The target was an acyl carrier protein from an unclassified Streptomyces: MDPIFSTVVTCLHKVLAREVPIEPETSIISDLGLDSLQMIELLLTVEDALQVELDFENMDMDCLESVDAFCRFVSTKG

The starting binder was a nanobody (VHH): QVQLVESGGGLVQVGGSLRLSCVVSGSIFRVAIVGWYRQAPGKRREMVADIDMFLKLNYAGSVKGRFTISRDNAKKTSYLQMNNVKPEDTGVYYCRLLFRSVYWGQGTQVTVSS

The site was a largely helical, hydrophobic surface formed by target Leu37, Met39, Ile40, Leu43, Leu44, Met61 and Leu64, with Ile29, Phe56 and Met59 in loops. Its polar residues were Ser36, Glu47 and Glu57. All three of the nanobody's binding loops (CDRs) met this surface, as did framework Lys76. Numbering runs sequentially along each chain rather than following an antibody scheme. All structures and binding outcomes here were computed, and none was measured.

## Design 1: I33Y

With I33Y in CDR1, predicted affinity decreased. Binder Ile33 had rested against target Ser36, Leu37 and Ile40. Tyrosine added a hydrogen bond to Ser36 but lost Ile40, suggesting that compact hydrophobic packing mattered more here than a new polar contact. Ile33 stayed.

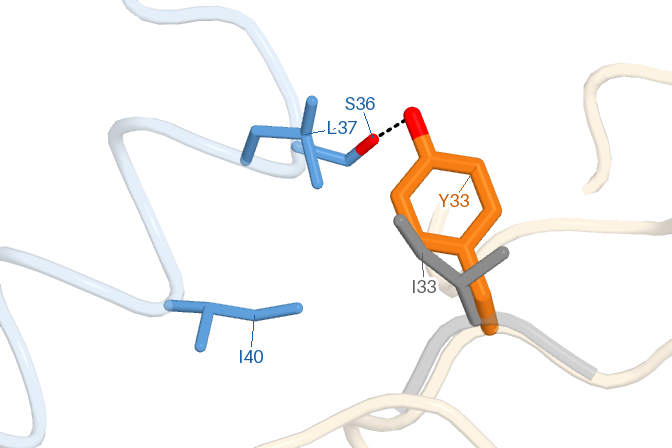
I33Y with target Ser36, Leu37 and Ile40; close-ups show the old side chain in gray, the new in orange and target residues in blue. Dashes in these pictures mark polar contacts in a single prediction; the description keeps to bonds found in a majority of the models.

## Design 2: F99L

The CDR3 edit F99L left predicted affinity about the same. Binder Phe99 had covered target Ile40, Leu44 and Phe56, whereas leucine only grazed Ile40. Target Glu57 lost its salt bridge with binder Lys76 but gained hydrogen bonds to the CDR1 backbone, which may have compensated. The edit was not kept.

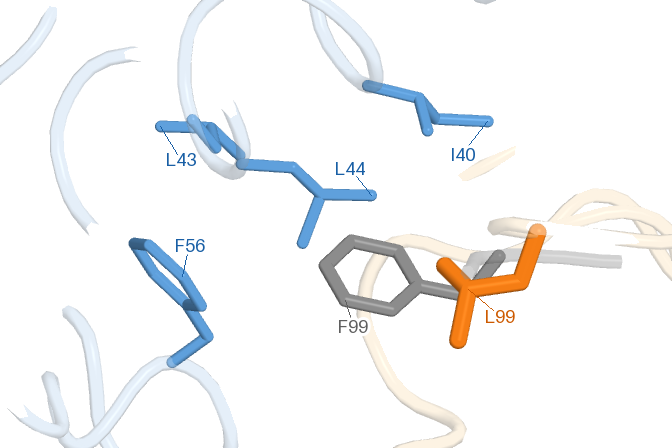
F99L with target Ile40, Leu43, Leu44 and Phe56.

## Design 3: L98Y

L98Y, also in CDR3, increased predicted affinity. Leucine had scarcely reached target Leu37 and Ile40, and the larger tyrosine packed against both. Covering these hydrophobic side chains apparently outweighed the loss of the salt bridge between binder Arg100 and target Glu47. This became the best design so far.

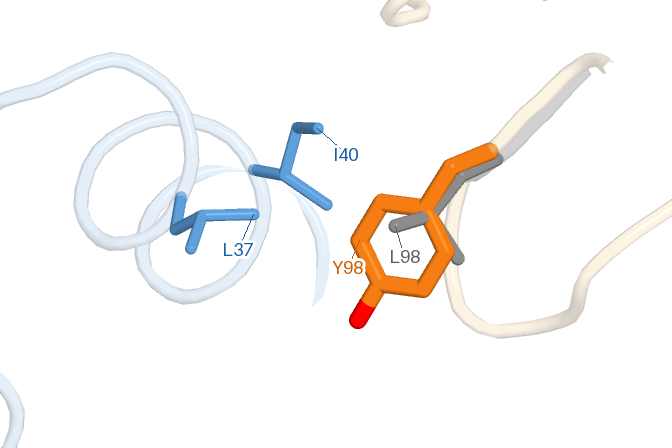
L98Y beside target Leu37 and Ile40.

## Design 4: V102T

After V102T in CDR3, predicted affinity was essentially unchanged. Neither valine nor the similarly shaped, more polar threonine made lasting contact with the target, which probably explains the indifference. Val102 was retained.

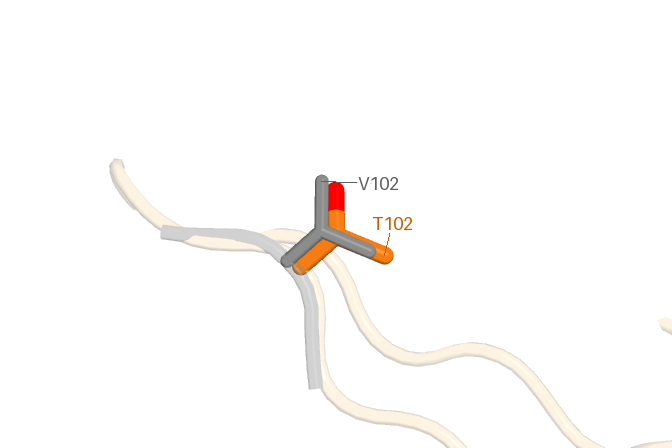
V102T, with no target residue near enough to draw.

## Design 5: S27T/I28K/R30W

The CDR1 edits S27T/I28K/R30W decreased predicted affinity sharply. Binder Thr27 had no stable partner, Lys28 still met target Phe56, and Trp30 exchanged Phe56 for packing and a hydrogen bond at target Met59. Elsewhere, the Glu47 salt bridge returned, but binder Phe54 lost target Leu64 and Lys76 stopped packing against Glu57. The binder may have shifted unfavorably, though no single edit could be blamed. All were dropped.

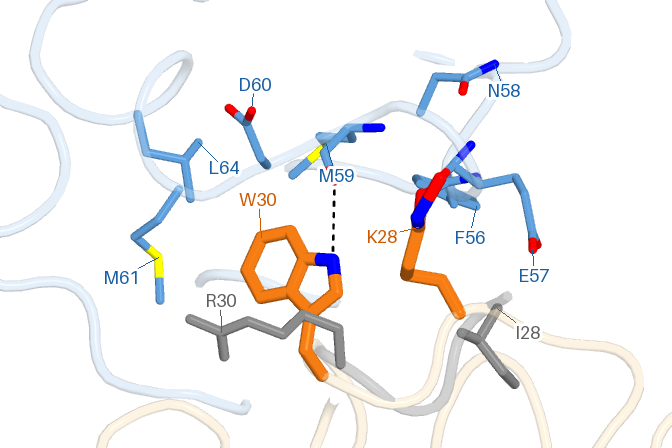
R30W and I28K, with the old binder laid onto the new pose, near target Phe56, Glu57, Met59 and Met61.

## Design 6: D52E/F99V/R100A

Predicted affinity fell steeply with D52E/F99V/R100A, spanning CDR2 and CDR3. Binder Asp52 had hydrogen-bonded to target Ser36, while Phe99 and Arg100 both lay against target Leu44. The variant could not be placed reliably, so its new contacts were unknown, and it was discarded.

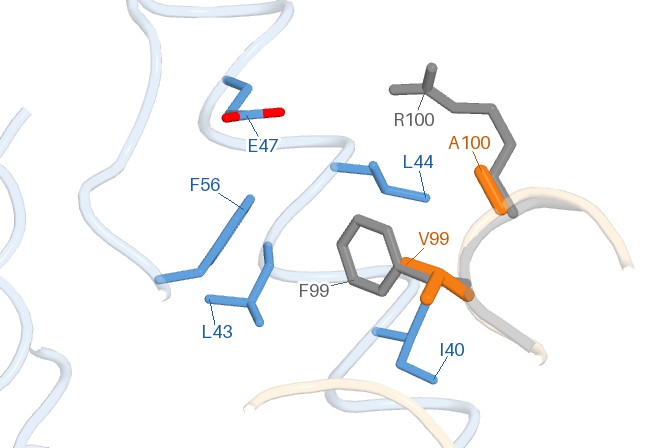
F99V and R100A, laid onto the earlier design's pose, with target Ile40, Leu43, Leu44, Glu47 and Phe56.

## Design 7: V31Y/F99R/R100N

Combining V31Y/F99R/R100N in CDR1 and CDR3 caused a large decrease in predicted affinity. Binder Val31 and Phe99 had occupied the hydrophobic patch around target Leu43 and Phe56. A bulky tyrosine or charged arginine might fit poorly there, but with no trustworthy pose this remained a guess. None of the edits was kept.

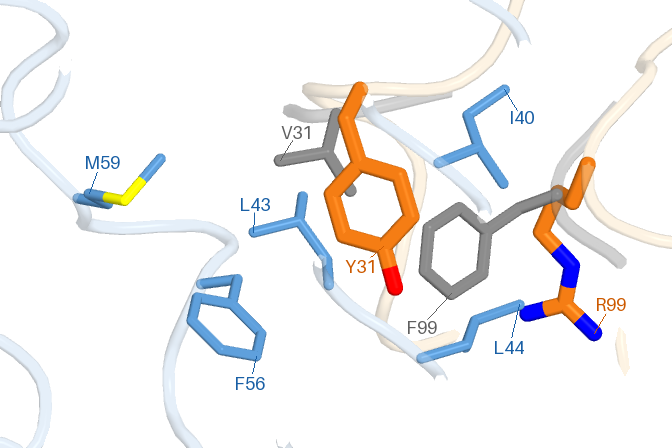
V31Y and F99R with target Ile40, Leu43, Leu44, Phe56 and Met59.

## Design 8: F99M

F99M made no appreciable difference to predicted affinity. Methionine lay against target Ile40, Leu43, Leu44 and Phe56, and binder Arg100 regained its salt bridge with Glu47. A long, flexible hydrophobic side chain seemed able to replace the ring, but Phe99 stayed.

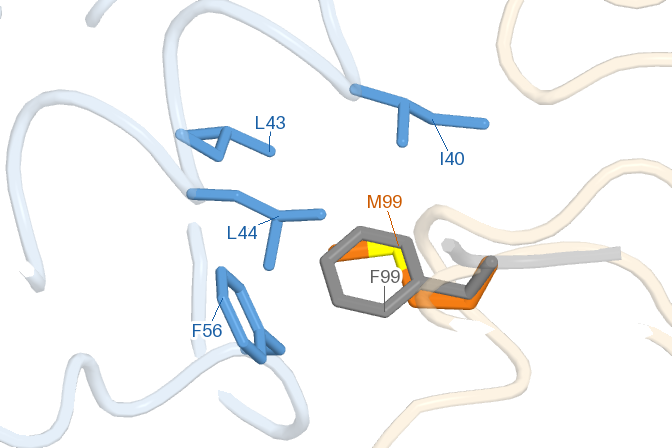
F99M among target Ile40, Leu43, Leu44 and Phe56.

## Design 9: D52E

On its own, D52E greatly decreased predicted affinity. Glutamate preserved aspartate's charge, its packing and its hydrogen bond to target Ser36, although binder Phe54 lost touch with that serine. The contacts did not explain so large an effect; perhaps the extra methylene displaced CDR2. Asp52 was retained.

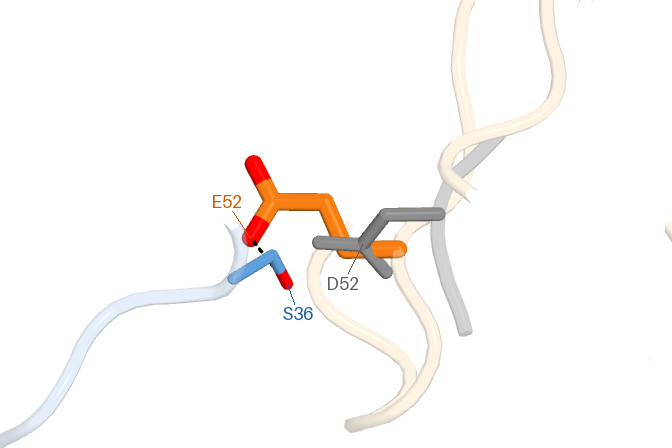
D52E beside target Ser36.

## Design 10: F54L

Predicted affinity increased with F54L in CDR2. Phenylalanine had contacted target Ile29, Ser36, Met39 and Leu64. Leucine met Ile29 and Met61, and neighboring binder Met53 now reached target Leu43. The smaller side chain may have let the loop settle more closely. Leu54 joined Tyr98 in the best design so far.

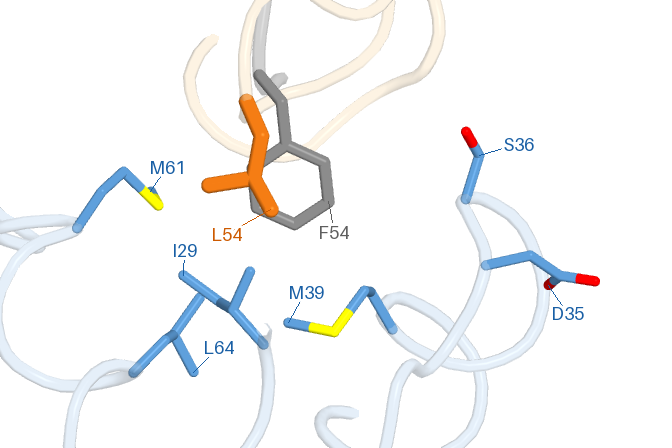
F54L with target Ile29, Ser36, Met39, Met61 and Leu64.

## Design 11: S27I

With S27I in CDR1, predicted affinity held roughly steady. Serine had only brushed target Phe56 and Glu57, and isoleucine only brushed Glu57. That glutamate gained hydrogen bonds to the CDR1 backbone while losing its salt bridge with binder Lys76, possibly an even trade. Ser27 stayed.

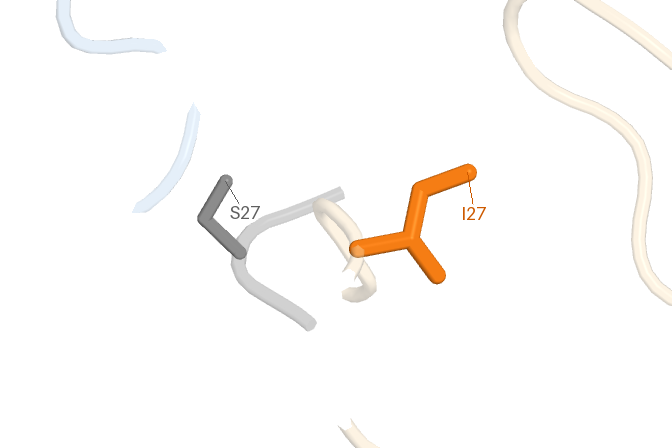
S27I, with the old binder laid onto the new pose and no target residue near enough to draw.

## Design 12: R30S/L54F/Y98W

R30S/L54F/Y98W changed every CDR and decreased predicted affinity substantially. Binder Ser30 gave up target Met61 for a hydrogen bond to the Phe56 backbone, and Trp98 held target Leu37 but not Ile40. With Phe54 restored, binder Met53 lost target Leu43. Any of these hydrophobic losses could have contributed, and the set was rejected.

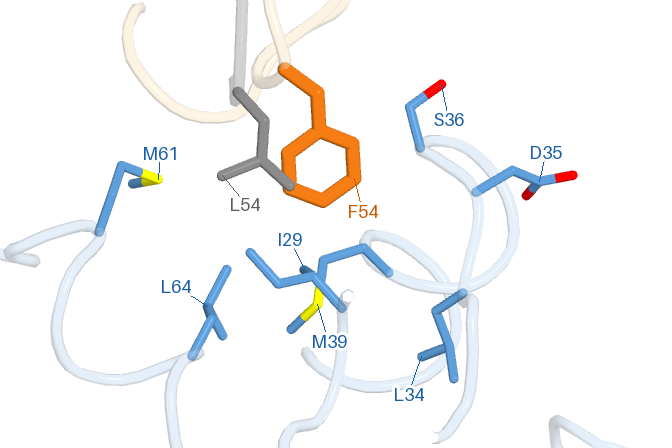
L54F with target Ile29, Ser36, Met39, Met61 and Leu64.

## Design 13: F99V

A large decrease in predicted affinity followed F99V alone. Phenylalanine had spanned target Ile40, Leu43, Leu44 and Phe56, while valine hardly reached Ile40 and Leu44. Lost packing was probably only part of the reason, since leucine had been tolerated with little contact in an earlier background. Valine's shorter, beta-branched shape may also have mattered. Phe99 stayed.

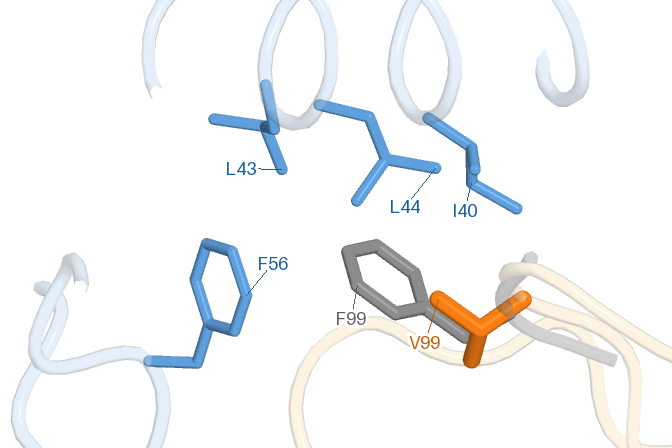
F99V with target Ile40, Leu43, Leu44 and Phe56.

## Design 14: M53R/L54N/Y98I

With M53R/L54N/Y98I, predicted affinity dropped far below that of the best design so far. Binder Met53 and Leu54 had together covered target Ile29, Met39, Ile40, Leu43 and Met61. Burying charged or polar groups there would plausibly be costly, but no dependable pose emerged, and the effect of Y98I could not be separated. The edits were discarded.

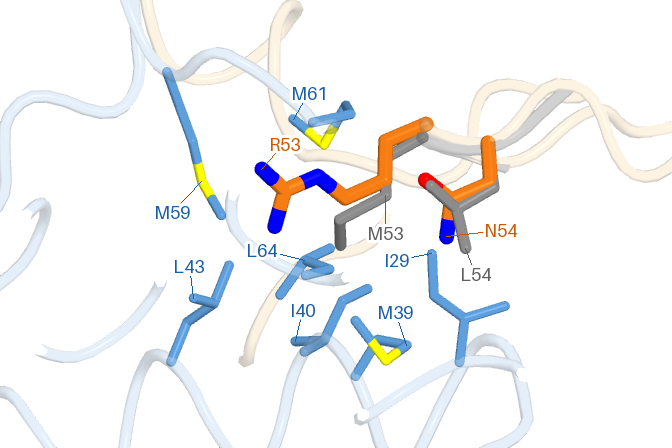
M53R and L54N, laid onto the earlier design's pose, near target Ile29, Met39, Ile40, Leu43 and Met61.

## Design 15: D52Y

D52Y in CDR2 strongly decreased predicted affinity. Tyrosine pressed against target Ser36, Met39 and Ile40 but lacked aspartate's hydrogen bond to Ser36. Binder Met53 also lost target Met39 and Leu43. Together with D52E, this suggested that the position had little room for anything larger than aspartate, which was retained.

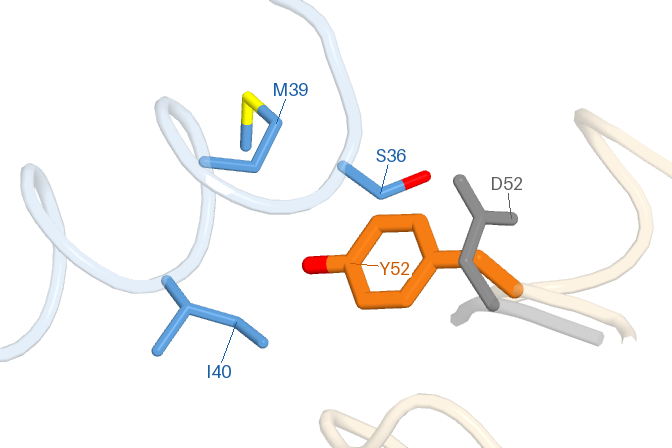
D52Y with target Ser36, Met39 and Ile40.

## Design 16: I28T/F29Y/Y98L

I28T/F29Y/Y98L, in CDR1 and CDR3, increased predicted affinity. Binder Thr28 settled against target Phe56, which isoleucine had only skimmed, and the backbones of Tyr29 and Arg30 gained hydrogen bonds to target Glu57. The restored Leu98 now packed against target Leu37 and Ile40, as tyrosine had. A better seated CDR1 was a plausible cause, though no edit was isolated. This became the best design so far.

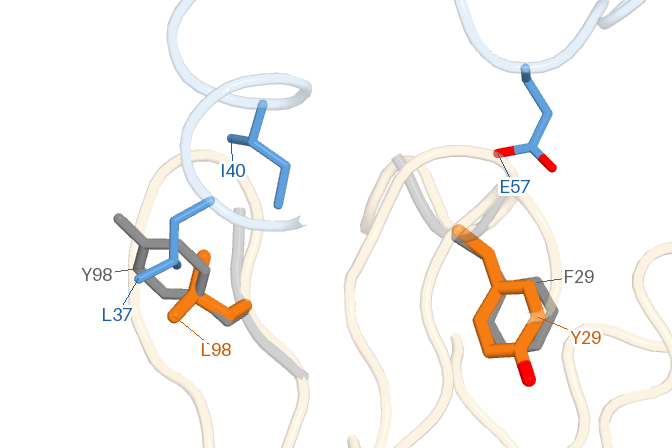
Y98L and F29Y with target Leu37, Ile40 and Glu57.

## Design 17: V31I

Predicted affinity decreased after V31I in CDR1. Both side chains contacted target Leu43 and Phe56, but binder Phe99 now lost target Ile40. The added methyl group may have disturbed an already snug fit. Val31 stayed.

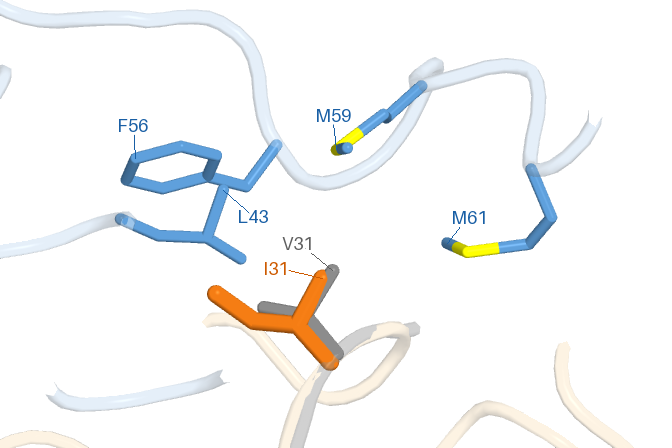
V31I with target Leu43, Phe56, Met59 and Met61.

## Design 18: R30M

The CDR1 edit R30M lowered predicted affinity. Methionine kept the backbone hydrogen bond to target Glu57 and the packing against Glu57 and Met61. However, binder Leu54 lost Met61 and Leu98 lost target Leu37. These indirect losses, or removing a positive charge near Glu57, may have been responsible. Arg30 was retained.

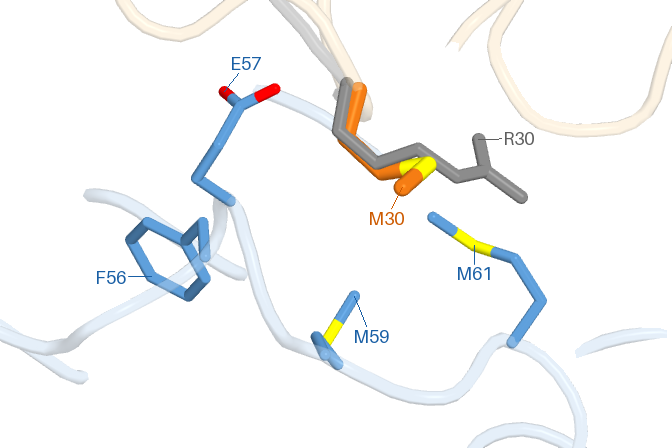
R30M with target Phe56, Glu57, Met59 and Met61.

## What this target wants

The best design overall was design 16, carrying I28T/F29Y/F54L relative to the start: QVQLVESGGGLVQVGGSLRLSCVVSGSTYRVAIVGWYRQAPGKRREMVADIDMLLKLNYAGSVKGRFTISRDNAKKTSYLQMNNVKPEDTGVYYCRLLFRSVYWGQGTQVTVSS

Its predicted affinity was far higher than the starting nanobody's, and its interface was modelled with confidence.

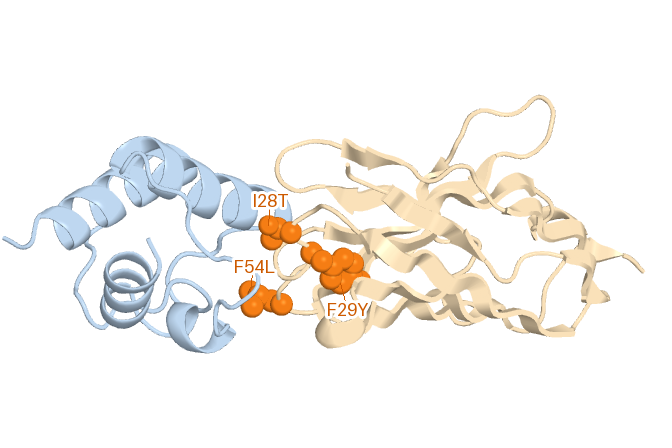
The final complex, with the target in pale blue, the binder in pale orange and side chains that differ from the start as orange spheres.

The predictions favored closely fitted hydrophobic side chains across the site. Binder Val31 met target Leu43 and Phe56, while Ile33 and Leu98 covered target Leu37 and Ile40; tyrosine also served at 98. Binder Met53 and Leu54 covered the region around target Ile29, Met39 and Met61. Position 99 suited phenylalanine or methionine against target Ile40, Leu44 and Phe56, and tolerated leucine.

The favored polar contacts were a short Asp52 bonded to target Ser36 and a CDR1 backbone bonded to target Glu57, with arginine preferred at binder position 30. The salt bridge from binder Arg100 to target Glu47 appeared dispensable. The predictions argued against enlarging binder positions 31, 33 or 52, restoring phenylalanine at 54, or shrinking 99 to valine. Less certainly, because those edits came in groups, they also disfavored charged or polar side chains at 53, 54 and 99.